A nanobody against a Rhodococcus DUF7352 protein

The starting design is a nanobody modelled with its three binding loops, the CDRs, against strands and loops of a DUF7352 domain-containing protein from Rhodococcus. All structures here are computed, as is every judgment of whether a change strengthens, weakens or preserves binding.

Target: MHGPAAPVPAIHTSDYGIGDRAVRTRTIHRVNFEITDTVTVDLPTGARLLHVAPCRQHPDRRIDLWYECRVGVPARPHTLHVEGTGHPIVDDALYVGTVVASNGLVWHVYLDARLAQEVVLP

Starting nanobody: QVQLVESGGGLVQAGGSLRLSCAASGSTSSLFYMGWYRQAPGKERELVAAIKARSGRTYYADSVKGRFTISRDNAKNTVYLQMNSLKPEDTAVYYCAARTFSYEAFYWGQGTQVTVSS

Predicted complex (target, then binder):
Amino acid sequence: MHGPAAPVPAIHTSDYGIGDRAVRTRTIHRVNFEITDTVTVDLPTGARLLHVAPCRQHPDRRIDLWYECRVGVPARPHTLHVEGTGHPIVDDALYVGTVVASNGLVWHVYLDARLAQEVVLP
Amino acid sequence: QVQLVESGGGLVQAGGSLRLSCAASGSTSSLFYMGWYRQAPGKERELVAAIKARSGRTYYADSVKGRFTISRDNAKNTVYLQMNSLKPEDTAVYYCAARTFSYEAFYWGQGTQVTVSS
């Protein structure tokens, strides 16, 4: 009793879809920065921070940060703080992630919340 | 390699002031973090104040906020700790510490004694 699968019914969005919101496409991007004590990166408003890792090309001195964002959202400057183990952390810095660089050094990345726009942490 | 030499310790009455200095020498171009730690007899070494070499951002232990000030002279690779309104509880050996972008461990000075009498 197995016939071909029935066709999926068409949905007519034009009949009642005027004014329905469209879902913007999400994309994944990378920003790369040098390991230093403070760095500025451009991130789109509402970006979701995903991960930090050593840069593939310069794994001893640069960090990759991946983020997800919606297409067409403009970028704004954000401040990141790079901390070594045992360093003090100010109360308004928000943890992003930790990398073990290829030379064995460990760096902890924080977002400066005083300057942050709406960004979602990992 | 970085070497750190502290100076400015001594005996002072409560309510008095001292200024500590820490001169860094050697491979100082990669300095990233400098700070002051202290250790009283029978206690663990604790952070007092720190400063970032690039940004100049400062950090203070709660017990010293408003009384102590850390500063850095980048041209001389020297950090200072201005200690005001000293209390007997501030009595400790004060150590300068530094970290570079190229080495994970802290470099430590030999320490300088600060004694605050009541």

Numbering is sequential along each chain, not by an antibody scheme. The binder's CDR1 lies over the target's His87, CDR2 stretches from Asp37 to Val90, and CDR3 reaches Ile35, Thr36 and Leu105. Each trial mutates the best design so far, called the reference.

The first trial makes A53V and R57M in CDR2. Ala53 grazes the target's Asp37, while Arg57 hydrogen-bonds to His81, packs against His81 and Val90, and pairs with Asp92 near the like-charged Arg114. What do these mutations do to predicted affinity? They raise it, and both are kept. Val53 still only grazes Asp37. Met57 keeps the packing without the polar contacts, so relief from repulsion may outweigh the lost salt bridge.

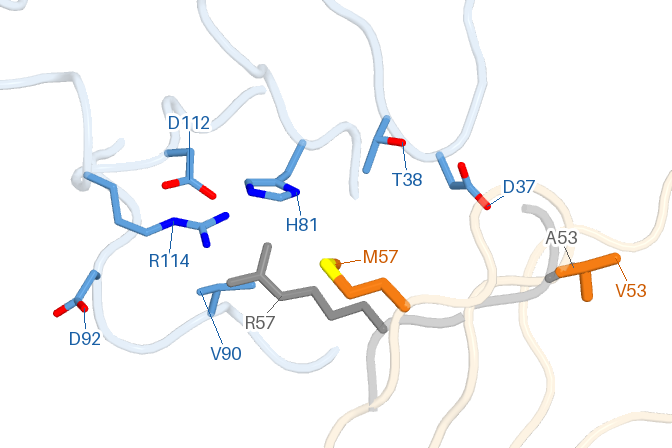
R57M and A53V near the target's Asp37, His81, Val90 and Arg114, with old side chains gray, new ones orange and target residues blue. These views use one predicted model apiece and draw its polar contacts as dashes; a bond that most other predictions lack is treated as absent in the text.

Next come Y33M, K52Y and Y59I. In CDR1, Tyr33 rests on the target's His87 and Pro88. In CDR2, Lys52 lies against Asp37 and forms a salt bridge with Glu83, while Tyr59 hydrogen-bonds to Glu83 and covers Pro88 through Val90. Would this variant be preferred over the reference? No, the reference is predicted to bind far better. The variant has no reliable pose, so its contacts cannot explain the loss.

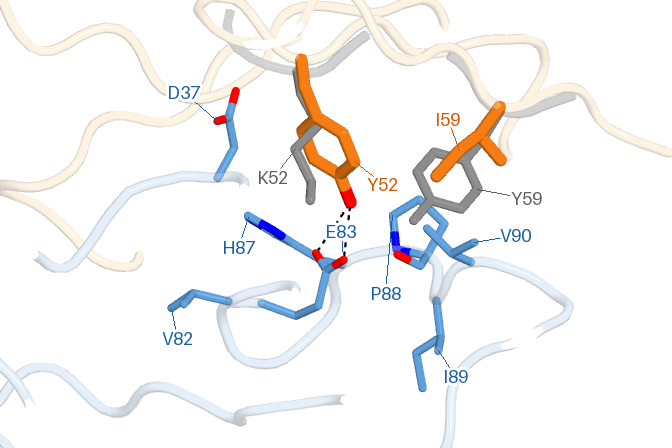
K52Y and Y59I beside the target's Asp37, Glu83 and Pro88.

In CDR3, Arg99 hydrogen-bonds to the target's His87 and the backbone of Thr85, while Ser102 and Tyr103 brush its Leu105. Do R99T, S102A and Y103T reduce binding? No, predicted binding increases, and this becomes the reference. Thr99 both hydrogen-bonds to His87 and packs against it; the other two remain peripheral. The binder's Lys52 and Ser55 gain hydrogen bonds to Asp37, though Tyr59 lets go of Glu83 and Val90. Smaller side chains may let the nanobody settle differently.

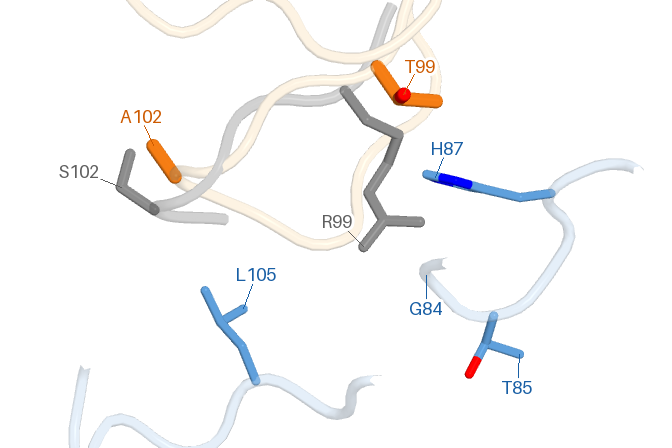
R99T and S102A near the target's Thr85, His87 and Leu105.

Y33D, Y59F and F106M alter the aromatic residues around one target loop: Tyr33 on His87 and Pro88, Tyr59 on Pro88, and CDR3's Phe106 on Gly86 and His87. Is this a gain or a loss? Seemingly a large loss in predicted binding. No dependable pose emerges. Burying aspartate against proline could be costly, but the three effects cannot be separated.

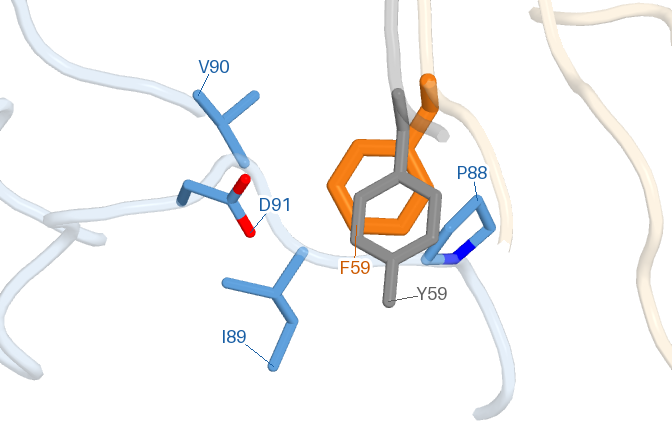
Y59F beside the target's Pro88, Ile89 and Val90.

Do Y33N and T99S, at two positions touching the target's His87, compromise recognition? Yes, predicted recognition suffers badly. Ser99 keeps threonine's contacts, but Asn33 trades packing on His87 and Pro88 for a hydrogen bond to His87. The binder's Phe106 also leaves Gly86, and Ser55 loses a hydrogen bond to Asp37. A small polar group is probably poor cover for these rings.

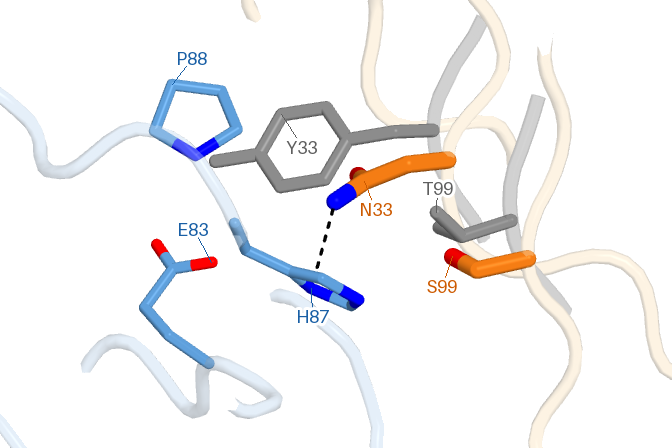
Y33N and T99S near the target's His87 and Pro88.

Tyr59 sits on the target's Pro88, and CDR3's Thr100 just reaches Trp107. What do Y59R and T100R do to affinity? They are predicted to reduce it sharply. The model cannot place this variant with confidence; perhaps long, charged side chains suit these nonpolar neighbours poorly.

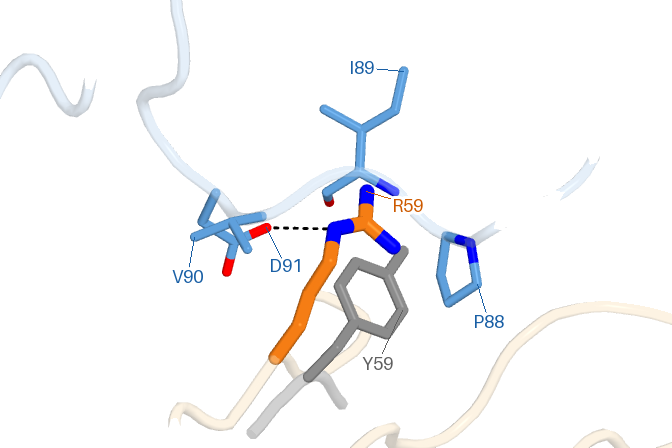
Y59R beside the target's Pro88, Val90 and Asp91.

Y33L and K52R replace the tyrosine on the target's His87 and Pro88 and the lysine between Asp37 and Glu83. Would this variant be preferred? No, the reference is expected to bind better. Leu33 keeps the packing, and Arg52 keeps the salt bridge while moving a backbone hydrogen bond from Asp37 to Val82. Such similar contacts leave the decline unexplained.

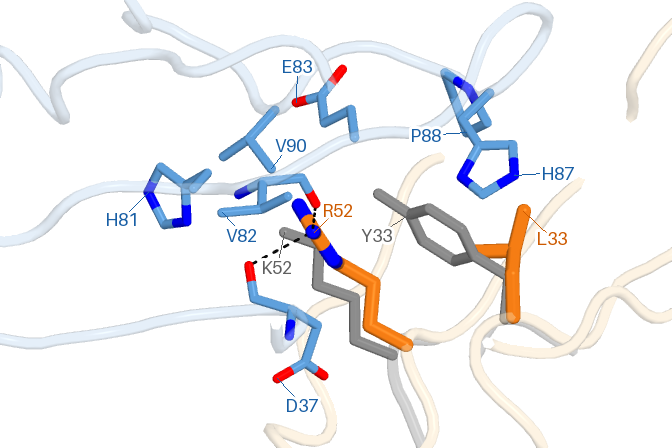
K52R and Y33L among the target's Asp37, Glu83, His87 and Pro88.

CDR2's Ser55 hydrogen-bonds to the target's Asp37 and Thr38, while CDR3's Glu104 skims target residues 104 to 106. Do S55R and E104S reduce binding? Yes, in the prediction they do. Arg55 gains a salt bridge with Asp37 and Ser104 grazes Leu105, but the binder's Arg54 loses its backbone hydrogen bond to Asp37. The bulkier residue may disturb the loop's fit.

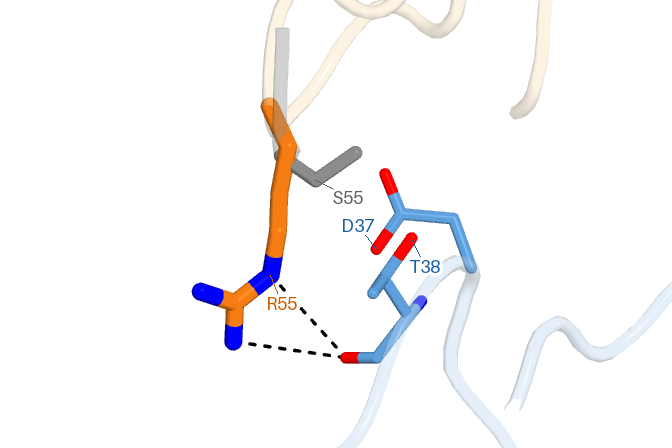
S55R beside the target's Asp37 and Thr38.

Arg54 in CDR2 makes a backbone hydrogen bond to the target's Asp37, and Phe101 in CDR3 lies against Ile35, Thr36 and Trp107. Are R54E and F101Y a gain or a loss? A loss, by the computation. Those contacts survive, and Tyr101 adds a hydrogen bond to Thr36. A negative charge near Asp37, or the cost of stripping water from the new hydroxyl, might be responsible.

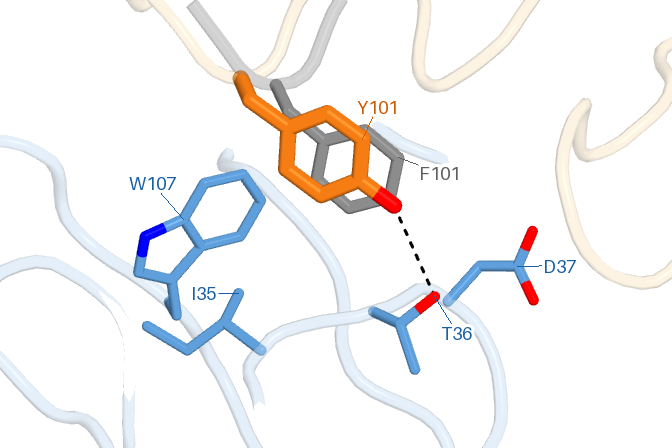
F101Y beside the target's Ile35, Thr36 and Trp107.

Consider K52R, E104I and F106R. Lys52 engages the target's Asp37 and Glu83, Glu104 lightly touches the strand around Leu105, and Phe106 covers Gly86 and His87. Is recognition compromised? Yes, severely in the model, which finds no trustworthy pose. Replacing the ring against His87 with a charge is one plausible cause.

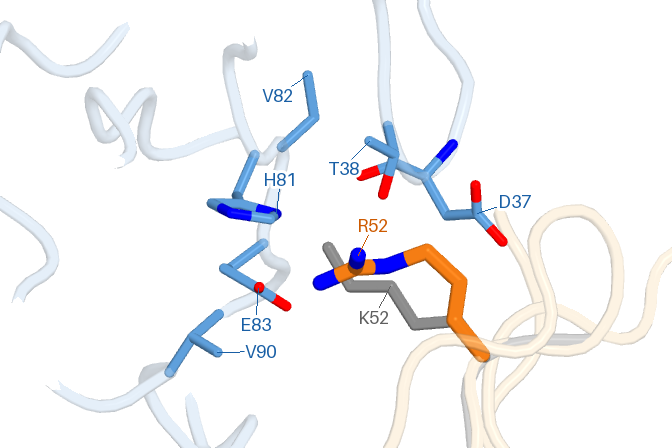
K52R, laid onto the reference pose, near the target's Asp37, Val82 and Glu83.

Phe32 in CDR1 nestles among the target's Asp37, His87 and Trp107, and Tyr59 rests on Pro88. What do F32E and Y59S do to predicted affinity? They lower it greatly, leaving no convincing pose. Glutamate would plausibly repel Asp37, and serine offers little surface to Pro88.

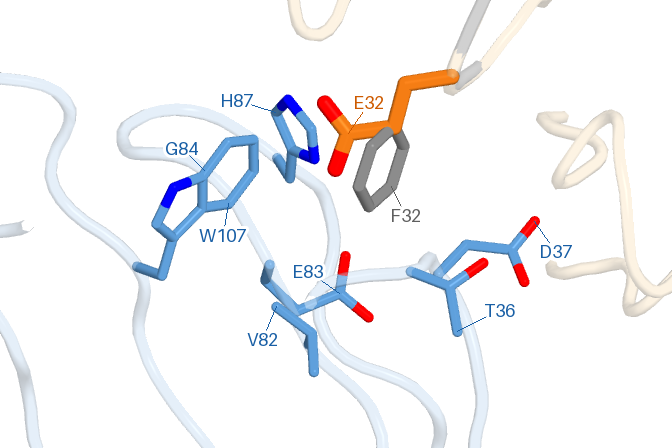
F32E, laid onto the reference pose, among the target's Asp37, His87 and Trp107.

Y33M and Y59I return as a pair, replacing the tyrosines that share the target's Pro88, with Tyr33 also touching His87. Would this variant be preferred? Yes, it is predicted to bind better and becomes the reference. Met33 keeps to Pro88 and Ile59 spans Pro88 and Val90, although the binder's Lys52 loses its hydrogen bond to the Asp37 backbone. Aliphatic side chains may fit this nonpolar patch more closely. The second trial differed in including K52Y and having the original CDR3.

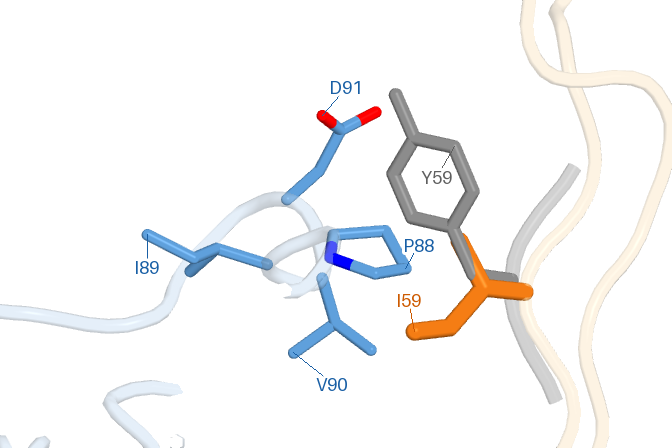
Y59I beside the target's Pro88 and Val90.

Phe32 touches the target's Asp37, His87 and Trp107, Lys52 pairs with Glu83, and CDR3's Ala105 has no lasting contact. Do F32M, K52Y and A105E reduce binding? No, predicted binding roughly holds, and the reference stays. Met32 keeps the same partners and Glu105 stays clear. Tyr52 packs on Asp37 and Glu83 and hydrogen-bonds to Glu83 and the Pro88 backbone. These gains may be offset as the binder's Met33 leaves Pro88 and Thr99 loses its hydrogen bond to His87.

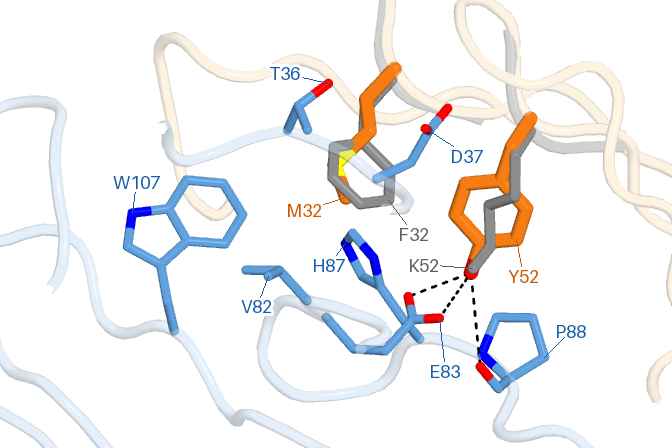
F32M and K52Y among the target's Asp37, Glu83, His87 and Trp107.

Now take T58M, I59Y and F106N. Thr58 in CDR2 has no stable partner, Ile59 covers the target's Pro88 and Val90, and Phe106 covers Gly86 and His87. Gain or loss? A heavy predicted loss. Met58 makes no steady contact, Tyr59 misses Val90, and Asn106 disengages. The binder's Thr99 also loses its hydrogen bond to His87, and framework Lys65 its salt bridge with Asp91. Thinner cover along this target loop is the likely reason.

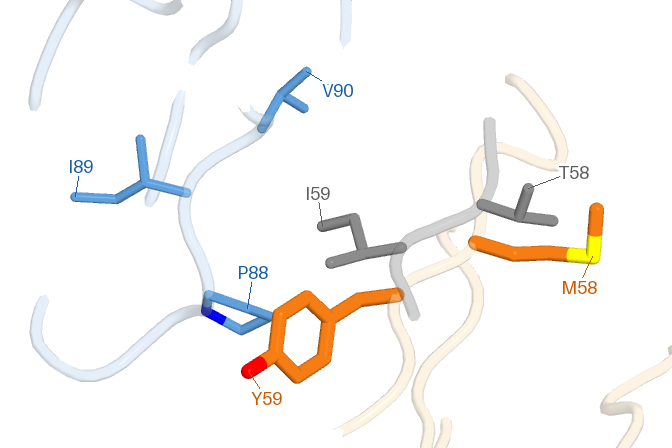
I59Y and T58M near the target's Pro88, Ile89 and Val90.

Do F32M and K52Y, made without A105E at the two positions flanking the target's Asp37, compromise recognition? No, predicted recognition is about unchanged, and the reference stands. Met32 and Tyr52 make the same contacts as before, with the same losses at Met33 and Thr99. A105E therefore seems to matter little.

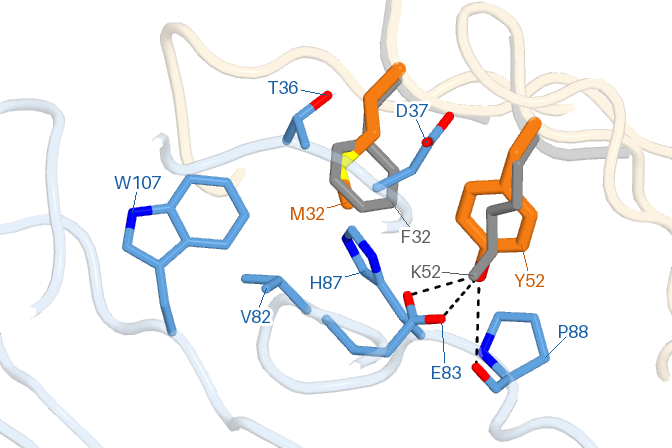
F32M and K52Y near the target's Asp37, Glu83 and Pro88.

In the reference, Lys52 pairs with the target's Glu83, and Glu104 hydrogen-bonds to the backbone of its Val106. What do K52Y and E104D do to affinity? The model says they reduce it. Tyr52 repeats its contacts, but Asp104 merely brushes Leu105, and the binder's Arg54 loses a hydrogen bond to Thr36. Aspartate may be too short, though K52Y could also be less welcome without F32M.

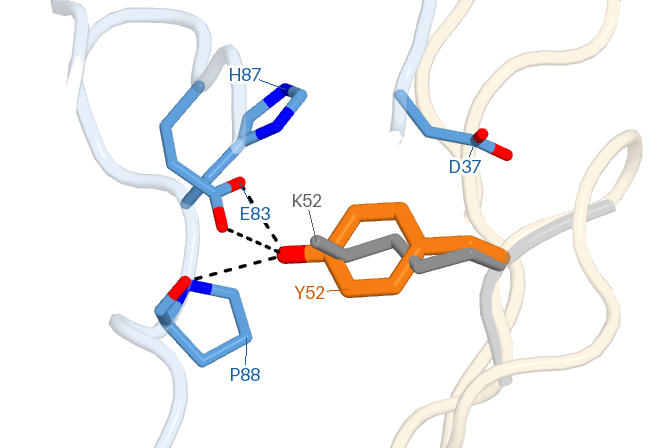
K52Y among the target's Asp37, Glu83, His87 and Pro88.

Ser55 hydrogen-bonds to the target's Asp37, and Ile59 lies on Pro88 and Val90. Would a variant with S55E and I59V be preferred? No, the reference is predicted to bind much better. Val59 retains both partners, whereas Glu55 keeps only the backbone hydrogen bond and brings its charge close to Asp37. Repulsion is the likelier explanation.

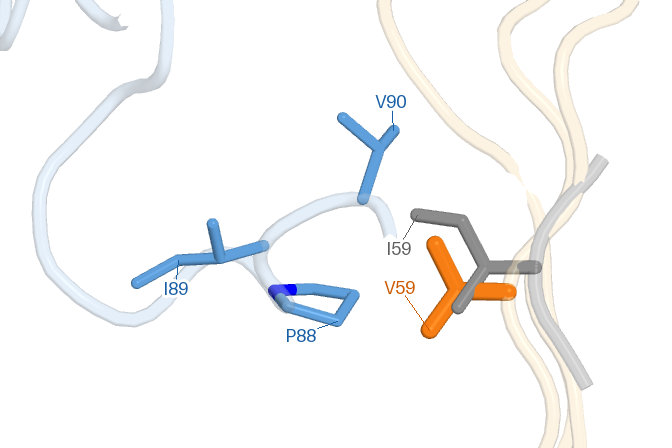
I59V beside the target's Pro88 and Val90.

Lys52 lies against the target's Asp37 and pairs with Glu83, while Arg54 hydrogen-bonds to Thr36 and Asp37. Do K52S and R54S reduce binding? Yes, predicted binding falls steeply, with no credible pose. Serines presumably lack both the reach and the charge to engage this acidic patch.

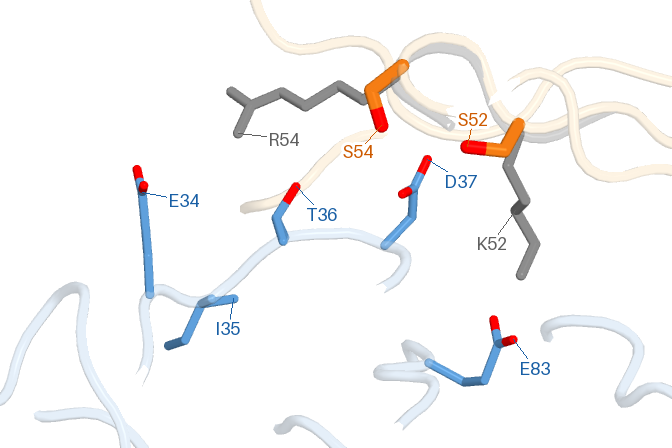
R54S and K52S, laid onto the reference pose, near the target's Thr36, Asp37 and Glu83.

The best design overall carries Y33M, A53V, R57M, Y59I, R99T, S102A and Y103T. It is predicted to bind far better than the start, with moderate confidence in the modelled interface.

Final nanobody: QVQLVESGGGLVQAGGSLRLSCAASGSTSSLFMMGWYRQAPGKERELVAAIKVRSGMTIYADSVKGRFTISRDNAKNTVYLQMNSLKPEDTAVYYCAATTFATEAFYWGQGTQVTVSS

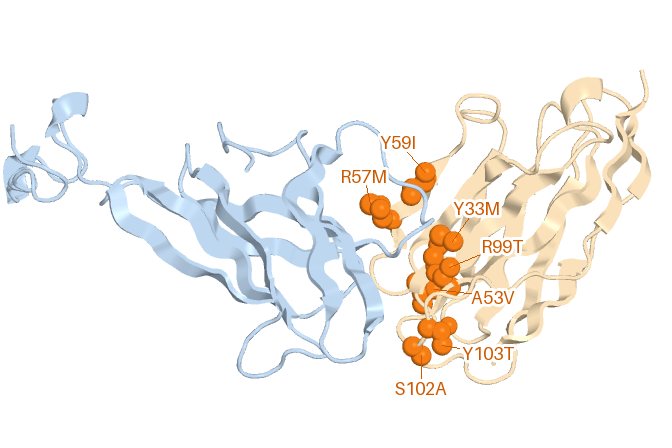
The final complex, with the target pale blue, the binder pale orange and side chains that differ from the start as orange spheres.

The predictions favor nonpolar cover along the target's loop from Gly86 to Val90: binder Phe106 on Gly86 and His87, Met33 on Pro88, Ile59 on Pro88 and Val90, and Met57 on His81 and Val90. Thr99 adds packing and a hydrogen bond at His87. A sizeable hydrophobic residue at binder position 32 bridges the target's Asp37, His87 and Trp107, with Phe101 alongside on Thr36 and Trp107.

At the target's Thr36, Asp37 and Glu83, they favor hydrogen-bond donors: the binder's Lys52, Arg54 and small Ser55, with Tyr52 tolerated alongside Met32. At the edges, binder Glu104 reaches the target's Val106 backbone and Lys65 pairs with Asp91.

Since mutations always came in groups, single-residue preferences are inferences. The predictions argue against acidic residues near the target's Asp37, against small polar or charged residues at binder positions 33, 59 and 106, and against assuming that an extra salt bridge or hydrogen bond will improve a design.